The site on this bacterial Coenzyme Q-binding protein COQ10 START domain-containing protein posed a problem of mixed chemistry. A helix and its neighboring loops presented leucine, valine and phenylalanine side chains beside lysines, so an antibody had to cover a greasy surface while accommodating positive charge. All structures and binding outcomes described here came from computation, and none was measured.

Target sequence: MSAIPKVGWYTPATPNRSLPTHNAMPNVKTSVWINAPLDKVYAIARDNRSFPEFMEDVDSLEVTSETETTVVSDWVGRVPAFNLKVRWTQEDVWNHDTNTCTFTQVKGDYDKMVGSWQFTAEDDGTRFDSVLDYEYSVPGLGPLVGKVIYGLVVKNMEGVLGAIKKRAETQA

Starting antibody Fv: VH: QVQLQESGPGLVKPSQTLSLTCSFSGFSLSTDFVAVGWIRQPSGKGLEWLAHIFWDDEKAYNPSLKSRLTISKDTSKNQVSLKITSVTAADTAVYFCAHMDNFRLAIDYWGQGTLVTVSS VL: DIQMTQSTSSLSASVGDRVTITCRASQSTYATVNWYQQKPGKAVKLLIYHTDKLQSGVPSRFSGSGSGTDYTLTISSLQQEDFATYFCQQSLIYLLTFGQGTKLEIK

Backbone model:
Amino acid sequence: MSAIPKVGWYTPATPNRSLPTHNAMPNVKTSVWINAPLDKVYAIARDNRSFPEFMEDVDSLEVTSETETTVVSDWVGRVPAFNLKVRWTQEDVWNHDTNTCTFTQVKGDYDKMVGSWQFTAEDDGTRFDSVLDYEYSVPGLGPLVGKVIYGLVVKNMEGVLGAIKKRAETQA
Amino acid sequence: QVQLQESGPGLVKPSQTLSLTCSFSGFSLSTDFVAVGWIRQPSGKGLEWLAHIFWDDEKAYNPSLKSRLTISKDTSKNQVSLKITSVTAADTAVYFCAHMDNFRLAIDYWGQGTLVTVSS
Amino acid sequence: DIQMTQSTSSLSASVGDRVTITCRASQSTYATVNWYQQKPGKAVKLLIYHTDKLQSGVPSRFSGSGSGTDYTLTISSLQQEDFATYFCQQSLIYLLTFGQGTKLEIK
């Protein structure tokens, strides 16, 4: 094929490098204070089947196993800019004595995914702390896929925490 | 309504530093998941991406130009700035400010552009 | 290094014609392609994102398609205001890579 003049320029800044952030690996922390009692907030947060409604580009969540303390679910998300699906199976372990949930990918497309929700009585209300650590990469696409996923994770976690706050503070 | 307006010096002498400012409105470059950056177009030629700065202060630069580029933001003023050091005639171009939605990875709003000529 | 090539630099057509502008990536990736319209004296405008999604406010006569290395922008019935230069673009790593543009001239 004949050479055609290049109009756009493309040169990778650093091969195999994650996006330059002040965080070397994605760690997403979100915290919100909720003007409602802990037991009410905790109960609302455990009702998680509606959470995809508040999460950008999450297609489905299907619970495959459930006990008093453990939920296993299959998730399907999308990264439309790259025509990618991200699929994983997540295990949520609820500790009712400490008011925590630890969640982990047990299999799927993440290299690593683990997080926690902690509910703490604070003043007249509840502090809700969310932490998620994950790693995700696609060979050949570089760090832009990671940046898109980072934005989605942050936005989706804020959306879920905000929805729980709204529900808990509303006398519905 | 998203709006972006470039301002620049018009004429710059070779070896000097070119400074550009983009003033914007209609979004937040701290709370919205967006990036703002710069693309240039020499007369009669195509588009060359220069740099972007993201809502979380992460920066990306065109690697062939990285040693000469500095992008920064002042979110209290709704401004993004670009500096290009050691300019030559090859830096003569129209410079566009660009808003990129992080999820679409598309430049959904462009400024009108400002011409910068590098000449003695 | 990914390059985007628009093999046709200039194209002439009449009002009412169906026009197809092509863009080729130097290698196949998962990345999607965006299309832009540039008119003299006006801001550059996003037309199509994610290969085939129409940007809000863009007339439905514009459409995009493609996969792998080959992508197209189609104008189903050319209008007089469609005189412009059209660019394809891909976002990879930290870089935005543009095709060289196709100037559409209306007879």

Residues are numbered sequentially along each chain, without an antibody numbering scheme. In the starting model, VH lay along the target helix from Lys147 to Lys155, while VL covered the target loop around Ala81 and Phe82 and reached Pro143. Each mutant was made from, and compared with, the best design so far, the incumbent.

The first mutant carried VL Ser91Phe in CDR-L3, where the serine only grazed target Phe82 and Leu144. The edit was predicted to be helpful and was carried forward. The new ring rested against Leu144, probably covering nonpolar surface that serine left open, although the pose also shifted and altered contacts elsewhere.

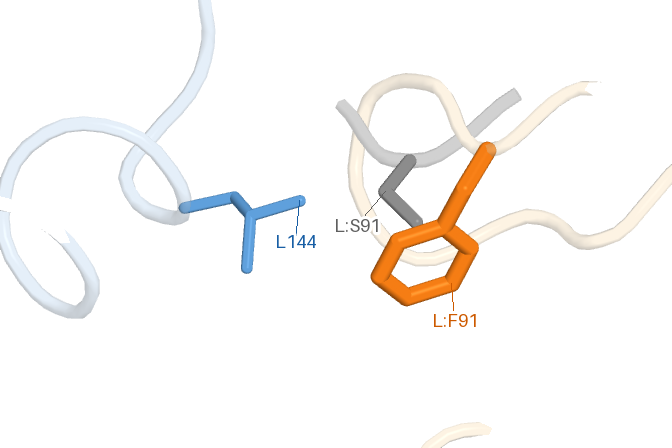
VL Ser91Phe beside target Leu144, with the old side chain in gray, the new one in orange and the target in blue. Each close-up shows one of several predicted models, with close polar atoms joined by dashes; a bond that most other predictions lack is treated as absent in the text.

VH Glu58Phe replaced a CDR-H2 glutamate that lay against target Lys147 and formed a salt bridge with it. The edit was predicted to be harmless but brought no gain, so the incumbent stayed. Phenylalanine still leaned on the lysine. This salt bridge seemed dispensable, perhaps because VH Asp56 also paired with the charge.

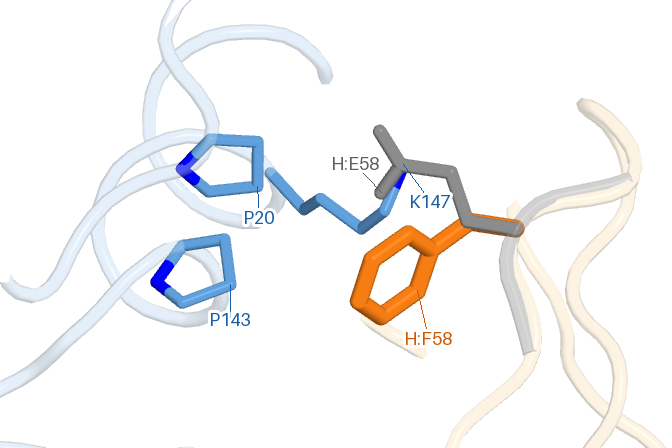
VH Glu58Phe with target Pro20, Pro143 and Lys147, the old binder superposed on the new pose.

In the same loop, VH Trp55Asp exchanged an indole that rested on target Lys147 for a small acid. Predicted affinity decreased. Aspartate found no lasting contact, the pose shifted, VH Phe33 left target Tyr150 and Val154, and VH Asn102 lost its hydrogen bond to the target. A negative charge near the lysine apparently could not replace the broad ring.

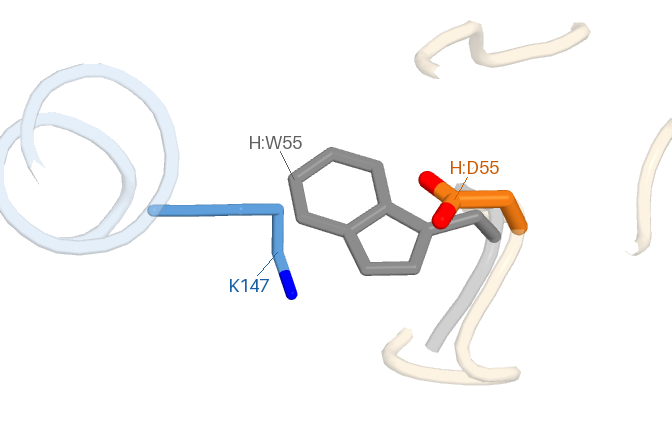
VH Trp55Asp and target Lys147.

VH Leu105Asp altered a CDR-H3 leucine nestled among target Ala81, Phe82, Leu144 and Val148. It was computed to be strongly unfavorable. The mutant could not be placed reliably on the target, so there were no new contacts to interpret. A likely cause was the cost of stripping water from a carboxylate in a nonpolar hollow.

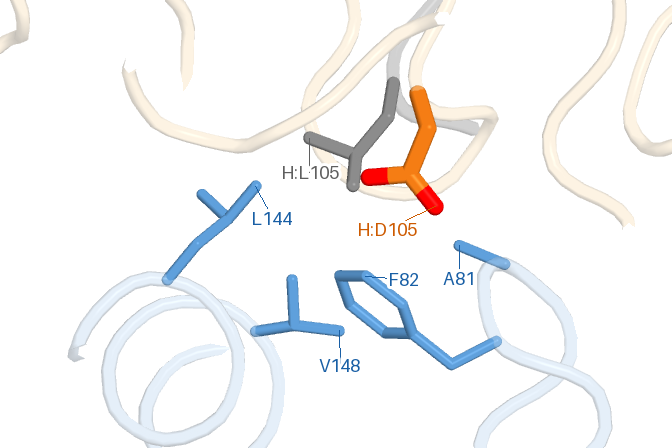
VH Leu105Asp, overlaid on the earlier pose, among target Ala81, Phe82, Leu144 and Val148.

VH Tyr61Ile changed a CDR-H2 residue that had no persistent contact with the target. Predicted affinity was essentially unchanged, and the incumbent was retained. Although the pose moved, isoleucine also stayed clear of the target, which probably explained the indifference.

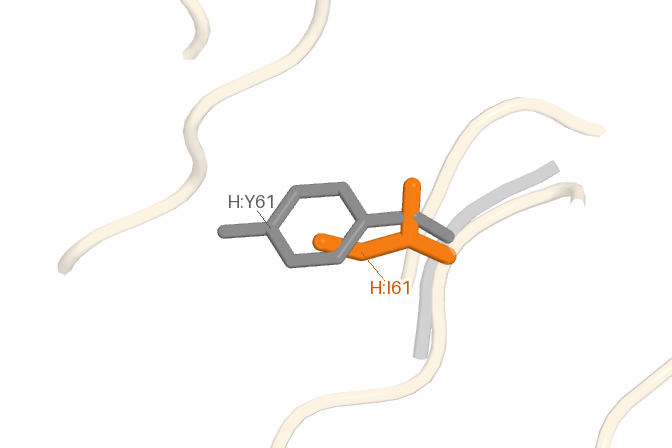
VH Tyr61Ile, with no target residue near enough to be drawn.

The next mutant, VH Phe103Arg, replaced the CDR-H3 ring that lay over target Gly151 and Leu152. It was predicted to bind far more weakly, and no trustworthy pose emerged. Glycine leaves a flat patch on a helix that suits an aromatic ring. A flexible cation presumably covered it poorly and may also have been repelled by target Lys155.

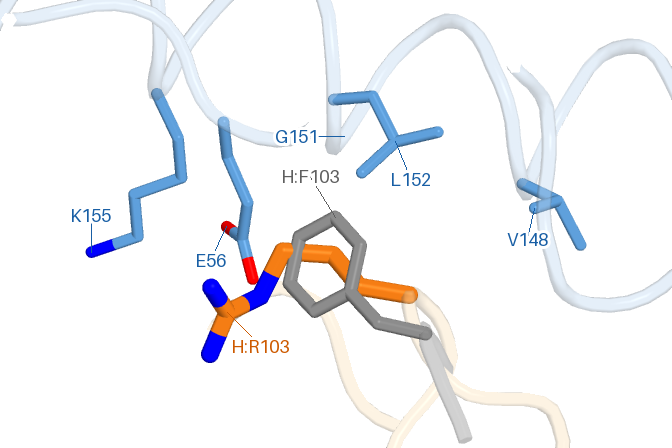
VH Phe103Arg with target Glu56, Val148, Gly151, Leu152 and Lys155.

VH Asn102Leu removed the neighboring amide, which hydrogen-bonded to the backbone of target Lys147. This mutant was predicted to bind more tightly and became the incumbent, with VL Phe91 already in place. In a shifted pose, leucine lay against target Lys147 and Val148. Burying hydrocarbon there was probably worth more than a hydrogen bond that the amide could equally make with water.

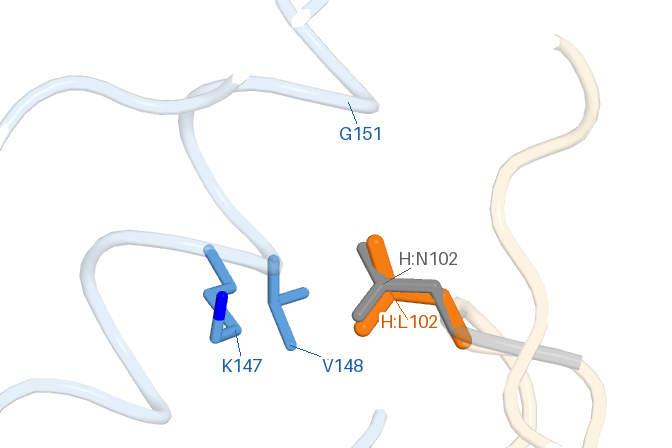
VH Asn102Leu beside target Lys147, Val148 and Gly151.

VH Asp56Asn neutralized a CDR-H2 aspartate that formed a salt bridge with target Lys147. Predicted affinity decreased sharply. The antibody adopted a different pose, in which asparagine hydrogen-bonded to the backbone of target Leu144. Because the two side chains have almost the same shape, the result pointed to the charge at this position as an anchor for the loop.

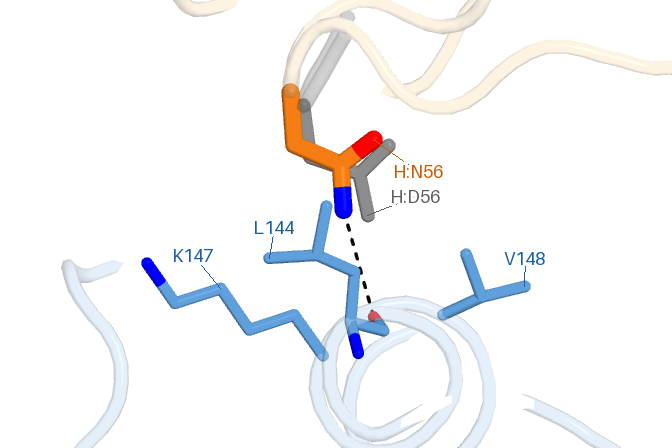
VH Asp56Asn with target Leu144, Lys147 and Val148, the old binder superposed on the new pose.

VH Trp55Gln replaced the tryptophan, which in this incumbent both touched target Lys147 and hydrogen-bonded to the backbone of target Arg17. The edit was predicted to be very harmful. Glutamine held neither contact, VH Leu102 came off Lys147, and VH Phe33 slid from target Tyr150 and Val154 to Lys147 and Val148. The indole therefore seemed to help position its neighbors.

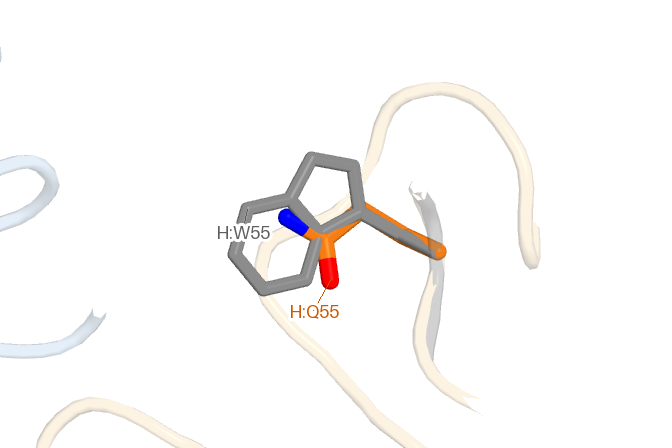
VH Trp55Gln, the old binder superposed on the new pose, with no target residue near enough to be drawn.

VH Phe103Tyr added a hydroxyl to the ring that now contacted target Gly151, Leu152 and Lys155. It was computed to be unfavorable. Tyrosine kept Gly151 and Lys155 but lost Leu152, and VH Leu102 parted from target Lys147 and Val148. The polar tip probably kept the ring from seating as phenylalanine did.

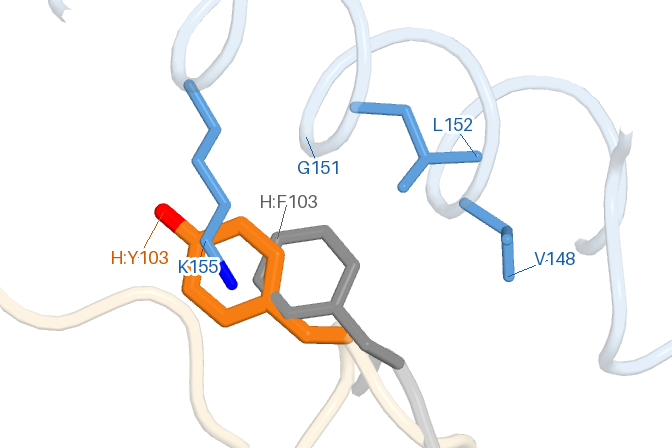
VH Phe103Tyr against target Val148, Gly151, Leu152 and Lys155.

VH Trp55Val put a compact, branched hydrocarbon in place of the indole that engaged target Arg17 and Lys147. The mutant was predicted to bind much more weakly. Valine made no stable contact, the pose shifted, and VH Phe33 and Leu102 changed contacts as they had with glutamine. With an acid, an amide and a small hydrophobe all falling short, the position appeared to need tryptophan's size and flat face.

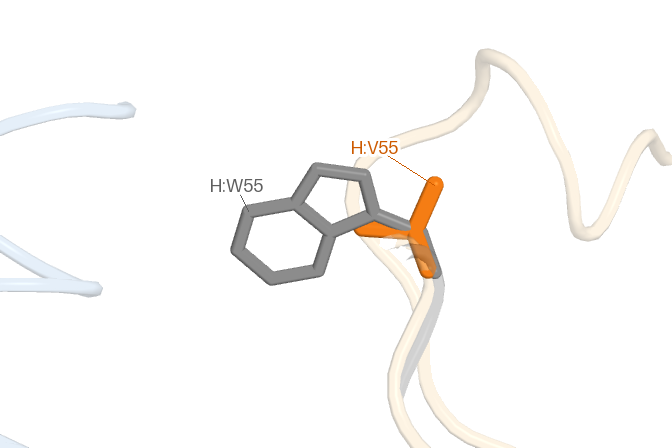
VH Trp55Val, the old binder overlaid on the new pose, with no target residue within drawing range.

VH Leu105Arg introduced a long cation where leucine touched target Ala81, Phe82, Leu144 and Val148. It was computed to be highly unfavorable. Arginine stayed against Ala81 and Phe82 and hydrogen-bonded to the Ala81 backbone, but it lost the helix residues, and VL Thr32 lost its hydrogen bonds and packing with Ala81. Taken with the aspartate mutant, this suggested a hollow that tolerated neither charge.

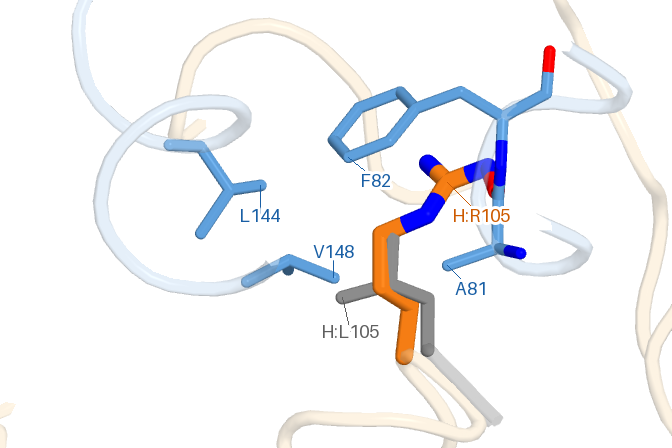
VH Leu105Arg among target Ala81, Phe82, Leu144 and Val148.

VH Glu58Asp shortened by one methylene the acid that lay against target Lys147 and paired with its charge. Predicted affinity increased, and the edit joined VL Phe91 and VH Leu102 in the incumbent. Aspartate made the same contacts, so these did not explain the gain. A shorter side chain may lose less freedom on binding, which would also fit the fairly rigid phenylalanine breaking even without a salt bridge.

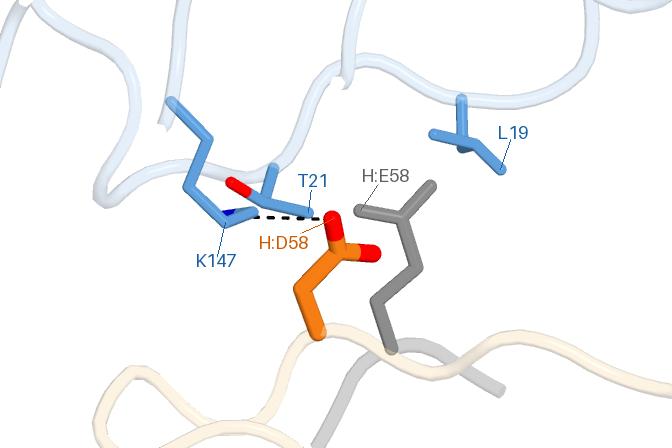
VH Glu58Asp with target Leu19, Thr21 and Lys147.

VL Tyr94Arg replaced a CDR-L3 ring that covered target Pro143 and Leu144 at the start of the helix. The edit was predicted to be harmful. Arginine merely brushed those residues. Aromatic rings stack well on proline, and the loss of that nonpolar fit was the likely cost.

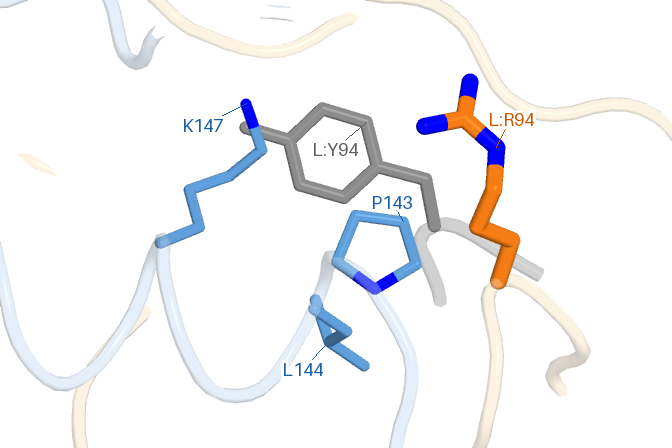
VL Tyr94Arg near target Pro143, Leu144 and Lys147.

VH Phe103Ser swapped the ring on target Gly151, Leu152 and Lys155 for a small polar side chain. Predicted affinity decreased greatly. Serine made no sustained contact, and VH Trp55 and Leu102 both lost their packing against target Lys147. New VL contacts with target Val138 and Gly140 evidently did not compensate. Like arginine and tyrosine, serine suggested that this patch preferred a large, wholly nonpolar side chain.

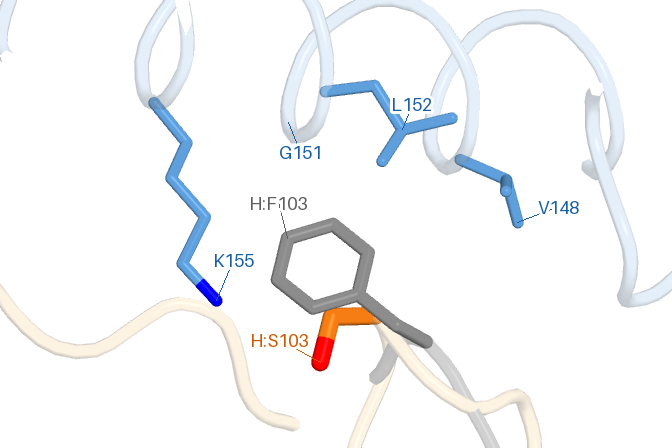
VH Phe103Ser with target Val148, Gly151, Leu152 and Lys155.

The best design overall combined VH Glu58Asp/Asn102Leu with VL Ser91Phe. It was predicted to bind far more tightly than the starting antibody, and its interface was modelled with confidence.

Final sequence: VH: QVQLQESGPGLVKPSQTLSLTCSFSGFSLSTDFVAVGWIRQPSGKGLEWLAHIFWDDDKAYNPSLKSRLTISKDTSKNQVSLKITSVTAADTAVYFCAHMDLFRLAIDYWGQGTLVTVSS VL: DIQMTQSTSSLSASVGDRVTITCRASQSTYATVNWYQQKPGKAVKLLIYHTDKLQSGVPSRFSGSGSGTDYTLTISSLQQEDFATYFCQQFLIYLLTFGQGTKLEIK

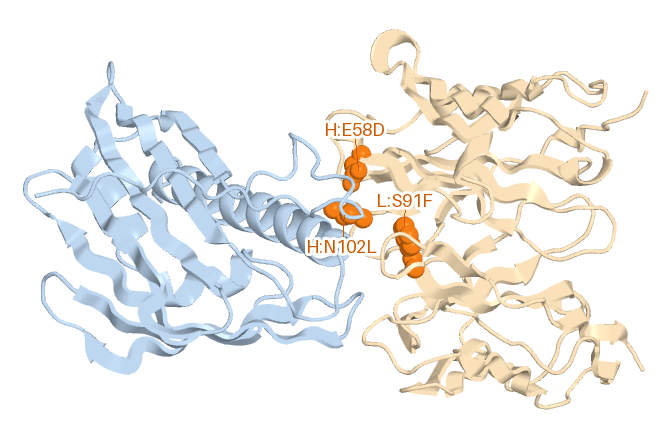
The whole final complex, with the target in pale blue, the antibody in pale orange and the side chains changed by VH Glu58Asp/Asn102Leu and VL Ser91Phe as orange spheres.

The predictions favored a binder that covered the target helix with nonpolar side chains and met Lys147 with negative charge. In VH, that meant phenylalanine at 103 over target Gly151 and Leu152, leucine at 105 between the Ala81 loop and the helix, and leucine at 102 against Lys147 and Val148. Around that lysine they favored tryptophan at VH 55 and aspartate at VH 56, while VH 58 was more permissive and did best as aspartate. In VL, they favored aromatic rings at 91 and 94 around target Leu144 and Pro143. VL Tyr30, Thr32 and His50 held the target loop from Pro80 to Phe82 in the model, but were never varied.

The changes to avoid, by these predictions, were charge of either sign at VH 105, added polarity at VH 103 (even a hydroxyl), a smaller side chain at VH 55, neutralization of VH Asp56, and arginine in place of the ring at VL 94.